Designing an antibody Fv against bacterial ribosomal protein uS15

The starting design is an antibody Fv modelled against uS15, a mostly helical protein of the small ribosomal subunit. No assay backs these results: every structure and every effect on binding is a model's prediction.

Target: MSLNSADKATIVKEYQRSDKDTGSPEVQVSIITSRIKYLTEHFKEHKKDFHSRRGLQELVNKRRKLLKYLKRTNEARYQTLIQSLELRDSY

Starting design: VH: QVQLQESGPGLVKPSETLSLTCTVSGYSIGSDSYLGWIRQPPGKGLEWIGSIYPGGLKIYNPSLKTRVTISVDTSKNQFSLKLSSVTAADTAVYYCARGPINMSGFTIVVRRAFDIWGQGTMVTVSS VL: QSALTQPPSASGSPGQSVTISCTGTSSDGIRLNYVSWYQQHPGKAPKLMIYEVSKRASGVPDRFSGSKSGNTASLTVSGLQAEDEADYYCSSVDSNDRWVFGGGTKLTVL

Predicted starting complex, target first:
Amino acid sequence: MSLNSADKATIVKEYQRSDKDTGSPEVQVSIITSRIKYLTEHFKEHKKDFHSRRGLQELVNKRRKLLKYLKRTNEARYQTLIQSLELRDSY
Amino acid sequence: QVQLQESGPGLVKPSETLSLTCTVSGYSIGSDSYLGWIRQPPGKGLEWIGSIYPGGLKIYNPSLKTRVTISVDTSKNQFSLKLSSVTAADTAVYYCARGPINMSGFTIVVRRAFDIWGQGTMVTVSS
Amino acid sequence: QSALTQPPSASGSPGQSVTISCTGTSSDGIRLNYVSWYQQHPGKAPKLMIYEVSKRASGVPDRFSGSKSGNTASLTVSGLQAEDEADYYCSSVDSNDRWVFGGGTKLTVL
Repeated sequence: MSLNSADKATIVKEYQRSDKDTGSPEVQVSIITSRIKYLTEHFKEHKKDFHSRRGLQELVNKRRKLLKYLKRTNEARYQTLIQSLELRDSY
Repeated sequence: QVQLQESGPGLVKPSETLSLTCTVSGYSIGSDSYLGWIRQPPGKGLEWIGSIYPGGLKIYNPSLKTRVTISVDTSKNQFSLKLSSVTAADTAVYYCARGPINMSGFTIVVRRAFDIWGQGTMVTVSS
Repeated sequence: QSALTQPPSASGSPGQSVTISCTGTSSDGIRLNYVSWYQQHPGKAPKLMIYEVSKRASGVPDRFSGSKSGNTASLTVSGLQAEDEADYYCSSVDSNDRWVFGGGTKLTVL
């Protein structure tokens, strides 16, 4: 059992109120990368899902912003992260 | 129901590698959770070993980092721990646990709690 | 020595209330907004009781409550019952998502 009904409602409220504490930049990039991989495979099989296409682009943009921020503020952490996630150093 | 169950040898010789597997059932390892290993020496407190997140990021306890490897095999729905060069100080009950990740649209909320635990497996390091 | 300090023991009589503290320091970077509390009976796995300071996990009685003030989080167990006798651990994360557990508090019901 992961969450109760009150927790699900609370999560929606926090999300709607724009709580930005979603984890470290590394954690966020990792989770976004997993989601990008999922949506990319989804498009190979569901080419008419235009809502997921827009979602994919927004995730790619969010990851790019996080990676640029990390590279600018802490190059060592950036290099470690892209190596561990097998991402190109193109940010 | 989501369940986690640890498995592996209960006895490991000093200097060898401790190897454990956590089998996840009732749920596919994916983007809505992260997984952790926590241990507890007999009569002592809980010590976090490391966690793995969707996308492959691994975060380890700095005191163990040089000896720890955590991995996921999604085809078997399994989460593994390897701890090298063990000594008697590594004798403990080892737990796997999961933490929830909530996704709504493009917002990701990482719930910082281990809400589901395995029952634990005792590993003794002894000649 | 943990970055989260708990008293090693606490006690109370049936029906009373007991509060267990969990104190961090600002120098350790531990984020007390994410404190969670775990109950552990002998020989059993930990069970999540409270997360994000004050939210009860599913199935946890409302006599378990959490709070924080300054650099101290607290678990309060009211209406003590015999089954509440257990070890209690607080936990949280630093800014790099590294976890720390408090040293644990053995709660005795007298």

Numbering runs sequentially along each chain and follows no antibody scheme. Heavy-chain CDR-H2 lies along target E26, V27, S30 and I31, while the long CDR-H3 reaches target T22, I31, I32 and R35. Light-chain R31 and K55 form salt bridges with target D21 and E14. Each step modifies the baseline, the best design so far.

Step 1 combines heavy-chain Y53R, V109I and R111F with light-chain S58I. Y53 rests on target V27, V109 has no stable contact, R111 grazes target I11, and S58 lies against target M1. Predicted affinity decreases sharply, and the model finds no reliable pose. A charge beside the nonpolar valine may contribute, but the four substitutions cannot be separated.

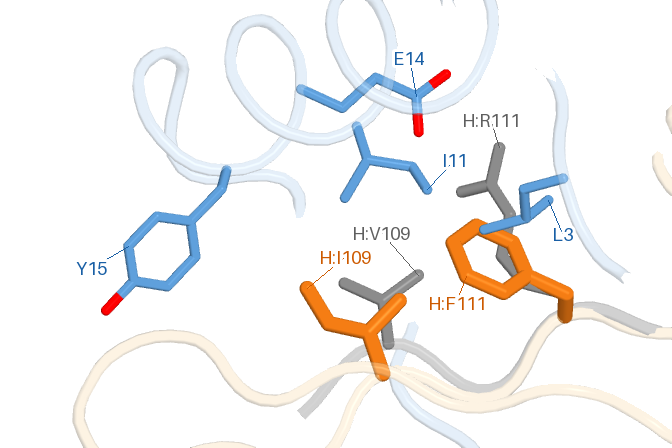
Heavy-chain R111F and V109I, overlaid on the earlier pose near target I11, E14 and Y15, with old side chains gray, new ones orange and target residues blue. These views use one predicted model apiece and draw its polar contacts as dashes; some don't hold up in repeat predictions, and the text doesn't count them.

Step 2 tries heavy-chain G56N and T107L. G56 skims target S30 and L85, and T107 skims target Y15 and K62. Predicted affinity is essentially unchanged, so the baseline stays. N56 remains peripheral, while L107 packs against target V12 and Y15, a sensible nonpolar match that brings no net gain here.

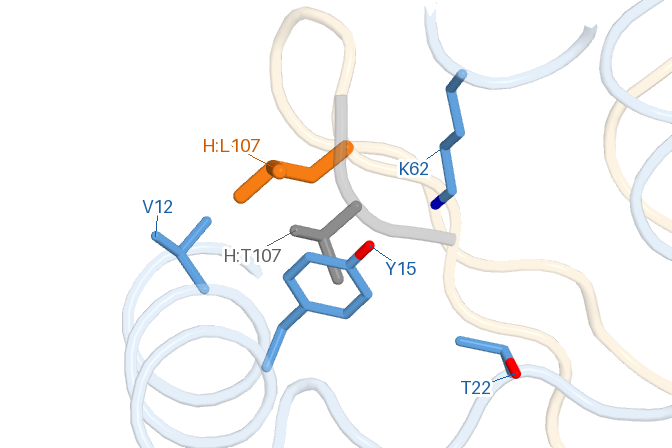
Heavy-chain T107L with target V12, Y15, T22 and K62.

Step 3 makes heavy-chain S31V, Y53E and P54A. S31 brushes target S34, Y53 covers target V27, and P54 sits on target I31, its backbone hydrogen-bonding to that residue and target S30. By the model, this variant is far less likely to bind, and its placement is uncertain. Either charge at position 53 has now accompanied a lost pose, though removing the rigid proline could also matter.

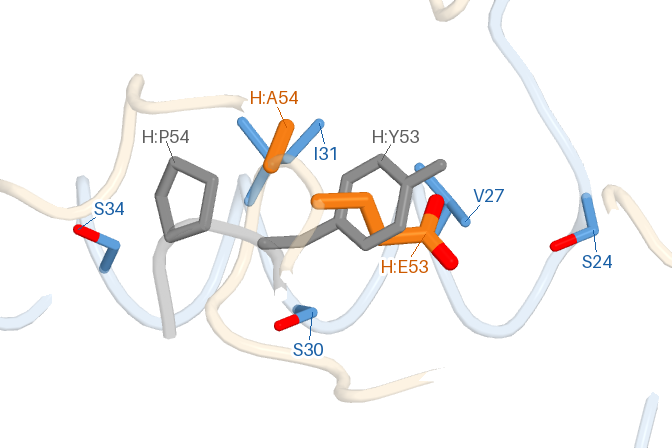
Heavy-chain P54A and Y53E, overlaid on the earlier pose beside target V27, S30 and I31.

Step 4 pairs heavy-chain Y53F, at target V27, with light-chain N96Y, where the asparagine just reaches target R77. The result is a better predicted binder and becomes the baseline. F53 keeps the valine contact without a hydroxyl, and Y96 packs against the arginine. Aromatic rings suit both partners, so either substitution could be responsible.

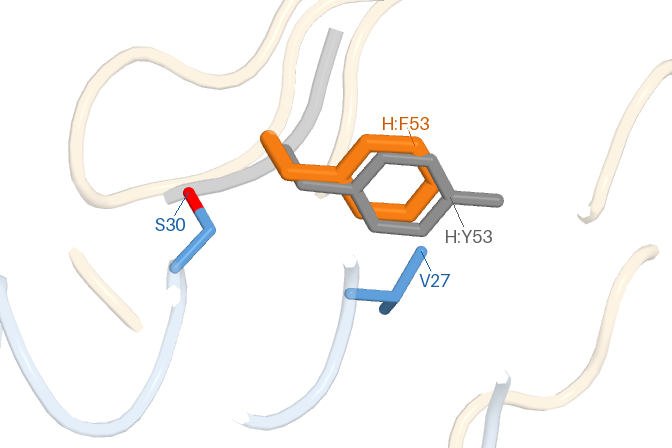
Heavy-chain Y53F with target V27 and S30.

Step 5 introduces heavy-chain S31P and I59N, at residues in marginal contact with target S34 and V27, respectively. Predicted affinity decreases. Both contacts stay marginal, but the pose shifts: heavy-chain I101 leaves target I31, and heavy-chain F106 loses its backbone hydrogen bond to target K62. Proline may constrain CDR-H1 unfavorably, although the local contacts offer no explanation.

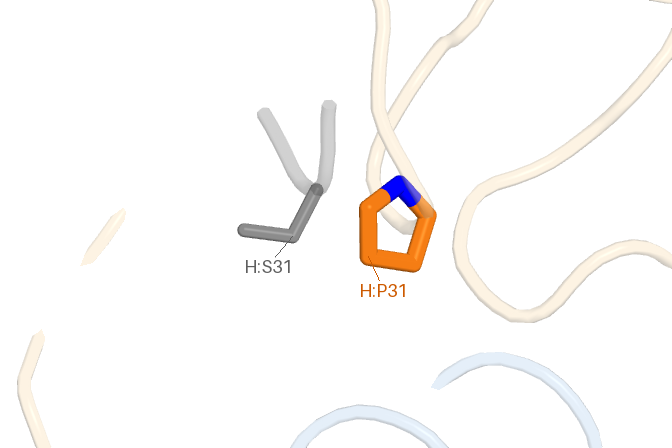
Heavy-chain S31P, with the old binder overlaid on the new pose and no target residue near enough to draw.

Step 6 tests heavy-chain T107M and R112Q with light-chain S58T. In this baseline, only R112 has a persistent contact, a salt bridge to target D21. The variant is about as likely to bind, by the model, and is not adopted. M107 grazes target K62, Q112 grazes target G23, and T58 stays free. A new backbone hydrogen bond from heavy-chain I108 to target Q28 may offset the missing bridge.

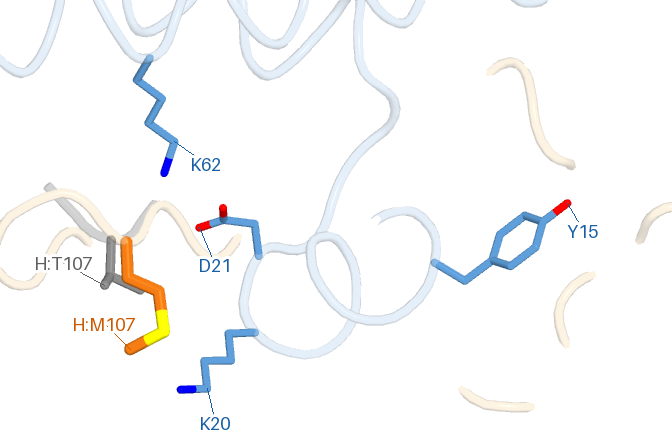
Heavy-chain T107M with target Y15, K20, D21 and K62.

Step 7 applies heavy-chain N102D, S104T and T107M with light-chain S58T. N102 lightly touches target I11, and the others have no lasting contact. Predicted affinity increases, and all four are carried forward. D102 hydrogen-bonds to target N4 and packs against target A6 and I11. T104 meets target K8 and I11, M107 covers target V12 and Y15, and T58 remains unengaged. Heavy-chain V2 and R98 also pick up target L3. Broader coverage of the target's first helix is the likely benefit, though no substitution is isolated.

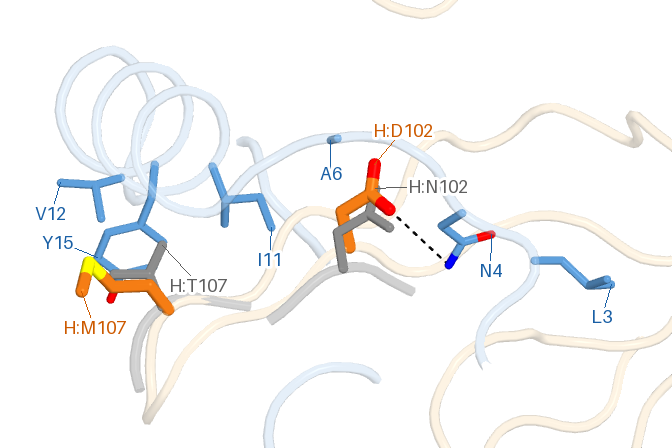
Heavy-chain N102D and T107M with target N4, A6, I11, V12 and Y15.

Step 8 makes heavy-chain Y27G and I108S. Y27 lies against target L3, and I108 against target I31 and I32. This is a much poorer predicted binder. The pose moves and G27 holds no contact. S108 retains target I31 and forms a backbone hydrogen bond to target Q28, but gives up target I32. Shrinking both side chains probably removes useful hydrophobic packing.

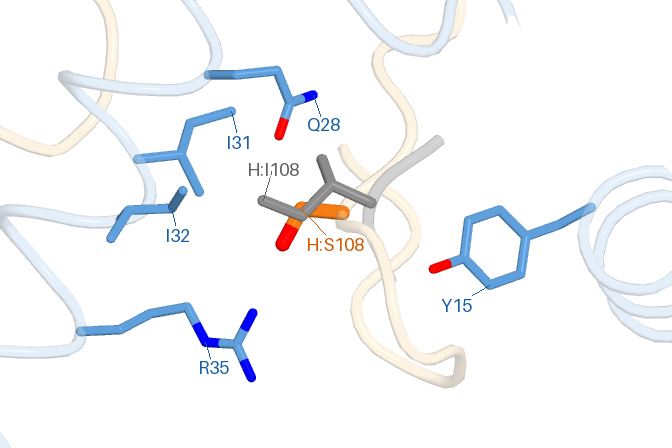
Heavy-chain I108S with target Q28, I31 and I32.

Step 9 combines heavy-chain S31G, L57I, T104D and V110I. S31 brushes target S34, L57 spans target E26, V27 and S30, T104 contacts target K8 and I11, and V110 skims target T22, V27 and I31. The model rates it less likely to bind. I57 trades target V27 for L81 and L85, I110 packs against target I31, and G31 stays peripheral. D104 nearly loses both partners, suggesting that a carboxylate fits poorly beside the isoleucine despite the nearby lysine.

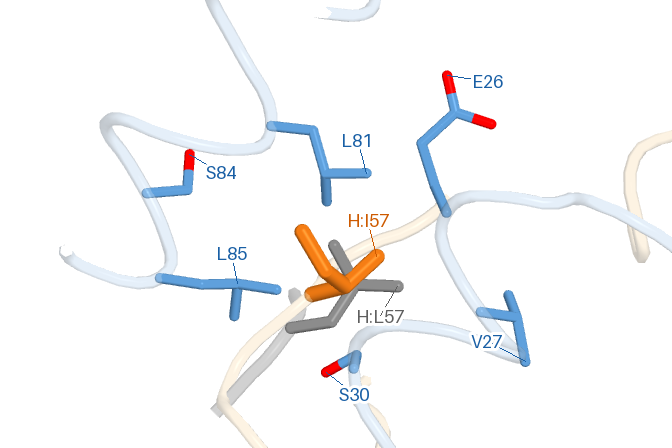
Heavy-chain L57I with target E26, V27, S30, L81 and L85.

Step 10 tries heavy-chain P54L and I101Y. Both original residues pack against target I31, while their backbones hydrogen-bond to the target, P54 at S30 and I31, and I101 at N4. Predicted affinity decreases steeply. Both replacements still touch target I31, but the pose shifts and only the hydrogen bond to target S30 survives. The bulkier side chains may push the loops out of register.

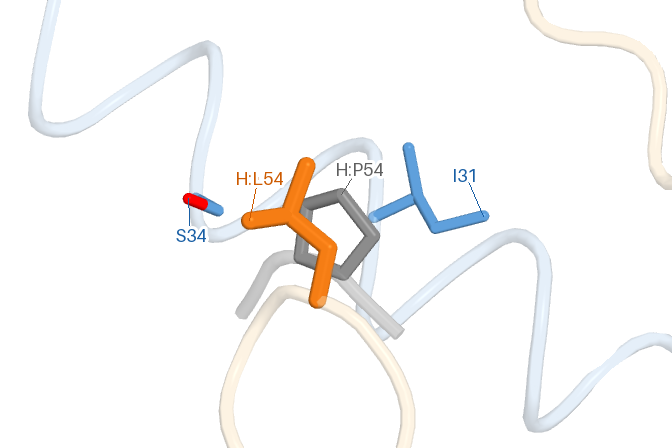
Heavy-chain P54L with target I31 and S34.

Step 11 introduces heavy-chain I59M, D102M and V110L. I59 and V110 both graze target V27, while D102 engages target N4, A6 and I11. A poorer predicted binder results. M59 reaches target E26, L110 reaches target V27, and M102 packs against target K8 and I11. Methionine cannot replace the aspartate's hydrogen bond, and it may displace heavy-chain T104, which loses target K8.

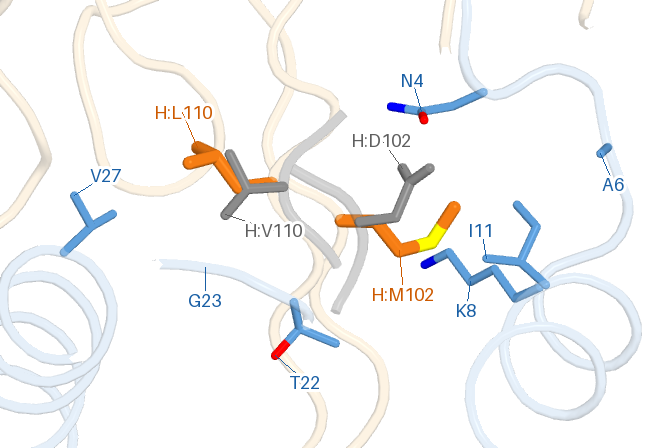
Heavy-chain D102M and V110L with target N4, A6, K8, I11 and V27.

Step 12 tests heavy-chain G55A, T104S and M107S with light-chain Y96N. G55 skims target S30, S34 and L85, T104 contacts target K8 and I11, M107 covers target V12 and Y15, and Y96 lies on target R77. Binding becomes far less likely, by the model. The three smaller residues lose their packing, while A55 presses against target S30, T33 and S34. In the shifted pose, heavy-chain L57 loses its backbone hydrogen bond to target S30. Lost surface and a crowded turn could both contribute.

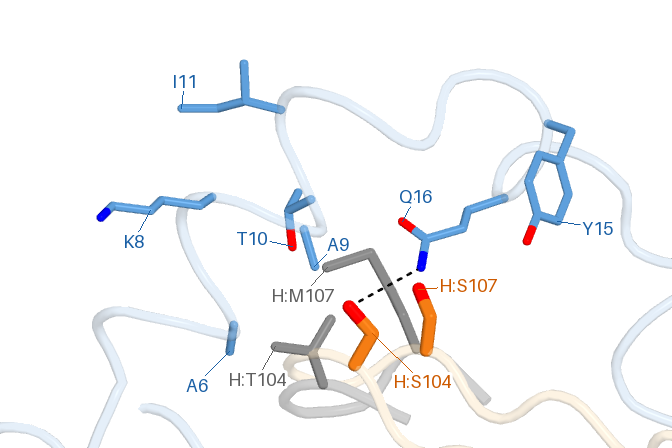
Heavy-chain M107S and T104S with target K8, I11, Y15 and Q16.

Step 13 pairs heavy-chain P100K with light-chain N33Q, whose original residues just reach target N4 and D21, respectively. Predicted affinity decreases. Neither replacement holds a contact, the pose moves, and heavy-chain D102 loses its hydrogen bond to target N4. The proline may matter mainly for shaping CDR-H3.

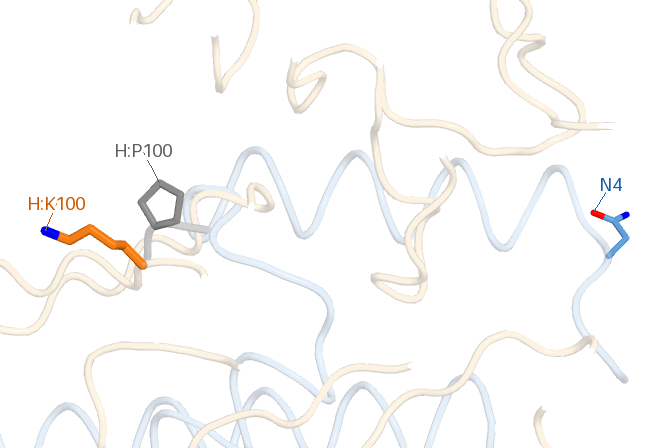
Heavy-chain P100K with target N4.

Step 14 makes heavy-chain F53Y, G56L, L57I and V110I. F53 and L57 pack against target V27, G56 brushes target S30 and L85, and V110 skims target T22, V27 and I31. The variant is a poorer predicted binder. Y53 keeps its contact and L56 stays peripheral. As in step 9, I57 leaves target V27 for L81 and L85 while I110 settles on target I31, which casts suspicion on this shared pair.

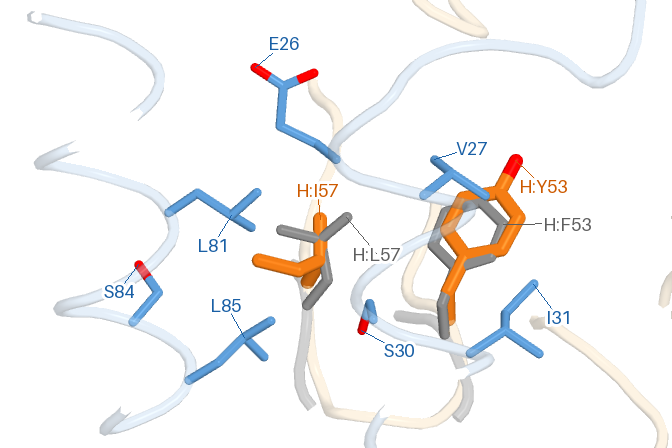
Heavy-chain L57I and F53Y with target V27, S30, L81 and L85.

Step 15 combines heavy-chain G55A, M103F and M107R. G55 lies near target S30 and S34, M103 rests on target I31, and M107 on target V12 and Y15. Predicted affinity decreases greatly, and the pose shifts. F103 adds target R35, but R107 only skims its surroundings, apparently ill suited to the nonpolar patch. A55 meets target T33 and S34, and heavy-chain L57 again loses its hydrogen bond, hinting that the turn needs glycine.

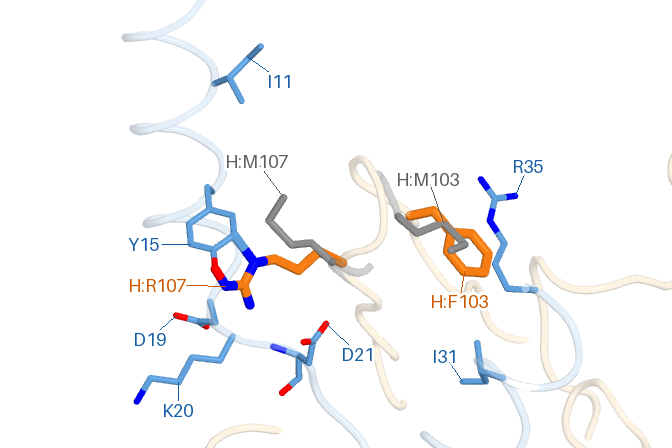
Heavy-chain M107R and M103F with target Y15, D21, I31 and R35.

Step 16 tries heavy-chain L35F with light-chain R31N and Y34H. L35 has no stable target contact. R31 forms a salt bridge with target D21, while Y34 packs against that aspartate and hydrogen-bonds to its backbone. The design is more likely to bind, by the model, and becomes the baseline. F35 stays off the target, N31 only grazes target D21, and H34 keeps the packing alone. These contacts do not explain the gain, which may be indirect: heavy-chain S31 and I108 gain hydrogen bonds to target S34 and Q28, and heavy-chain P100 meets target L3. The bond from heavy-chain D102 to target N4 disappears, so it seems dispensable.

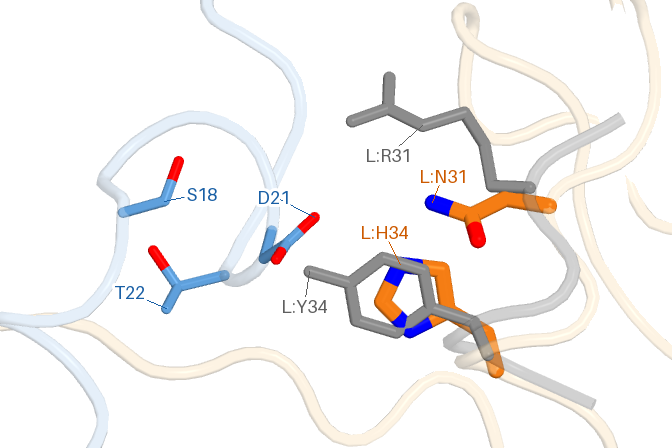
Light-chain Y34H and R31N with target S18, D21 and T22.

Step 17 applies heavy-chain F53Y, D102T and M107R with light-chain T58S. F53 covers target V27, D102 contacts target A6 and I11, and M107 covers target V12 and Y15. D102 and T58 hydrogen-bond to the target backbone at A6 and S2, respectively. The outcome is a far poorer predicted binder with a shifted pose. Y53 stays on the valine, but T102 and S58 disengage and R107 approaches target R17. Charge repulsion and a weaker hold on the first helix are plausible causes.

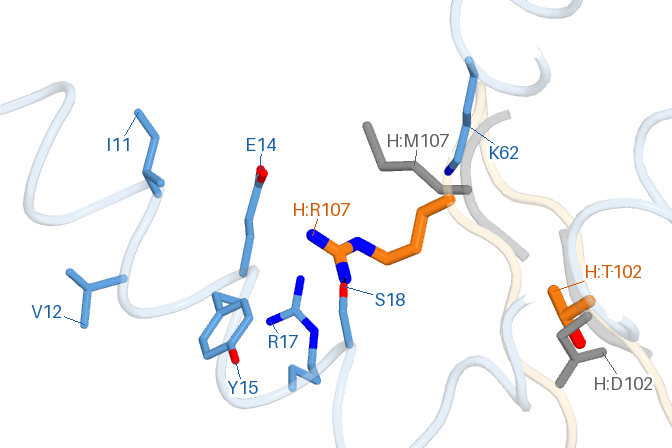
Heavy-chain M107R and D102T with target I11, V12, Y15 and R17.

Step 18 introduces heavy-chain I108P, V110S and R112E with light-chain S95R. I108 packs against target Q28, I31 and I32, and its backbone hydrogen-bonds to target T22 and Q28. V110 and R112 hydrogen-bond to the target backbone at T22 and D21, and S95 brushes target S24 and R77. Predicted affinity decreases drastically, with no dependable pose. Proline removes a backbone hydrogen-bond donor, and both new charges may face like charges on the target.

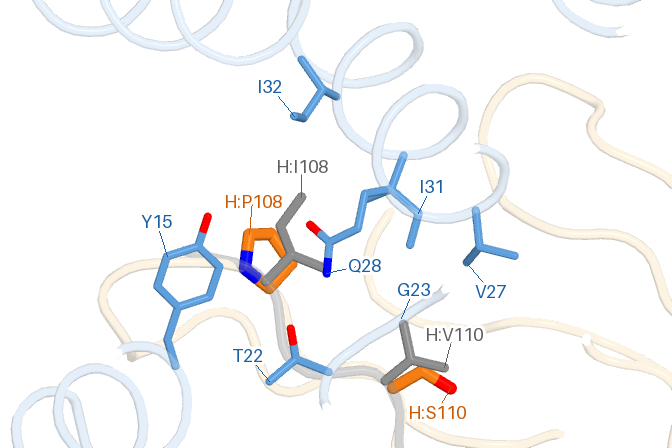
Heavy-chain I108P and V110S, overlaid on the earlier pose beside target T22, Q28, I31 and I32.

The best design overall comes from step 16. It is a far better predicted binder than the start, with a confidently modelled interface. It carries heavy-chain L35F, Y53F, N102D, S104T and T107M, and light-chain R31N, Y34H, S58T and N96Y.

Final design: VH: QVQLQESGPGLVKPSETLSLTCTVSGYSIGSDSYFGWIRQPPGKGLEWIGSIFPGGLKIYNPSLKTRVTISVDTSKNQFSLKLSSVTAADTAVYYCARGPIDMTGFMIVVRRAFDIWGQGTMVTVSS VL: QSALTQPPSASGSPGQSVTISCTGTSSDGINLNHVSWYQQHPGKAPKLMIYEVSKRATGVPDRFSGSKSGNTASLTVSGLQAEDEADYYCSSVDSYDRWVFGGGTKLTVL

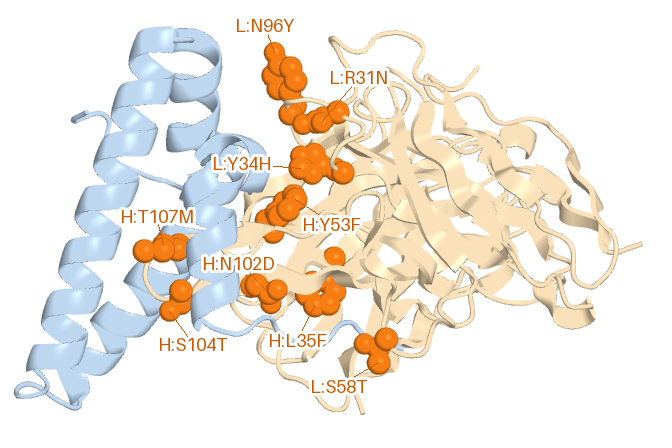
The whole final complex, with the target pale blue, the binder pale orange and side chains that differ from the start shown as orange spheres.

Because substitutions came in groups, individual preferences remain inferences. The predictions favor nonpolar coverage of target V27, I31 and I32 by heavy-chain F53, P54, L57, I101 and I108, with glycine kept at heavy-chain position 55. Along the target's first helix, they favor heavy-chain D102 hydrogen-bonding near target A6, T104 against target K8 and I11, and a long, uncharged M107 over target V12 and Y15. Heavy-chain I108, V110 and R112 hold the target's D21 to Q28 stretch with hydrogen bonds, and an aromatic residue at light-chain position 96 suits target R77. A light-chain salt bridge to target D21 appears optional. On the heavy chain, the predictions argue against charge at 53 or 107, aspartate at 104, serine or proline at 108, and replacing the prolines at 54 and 100.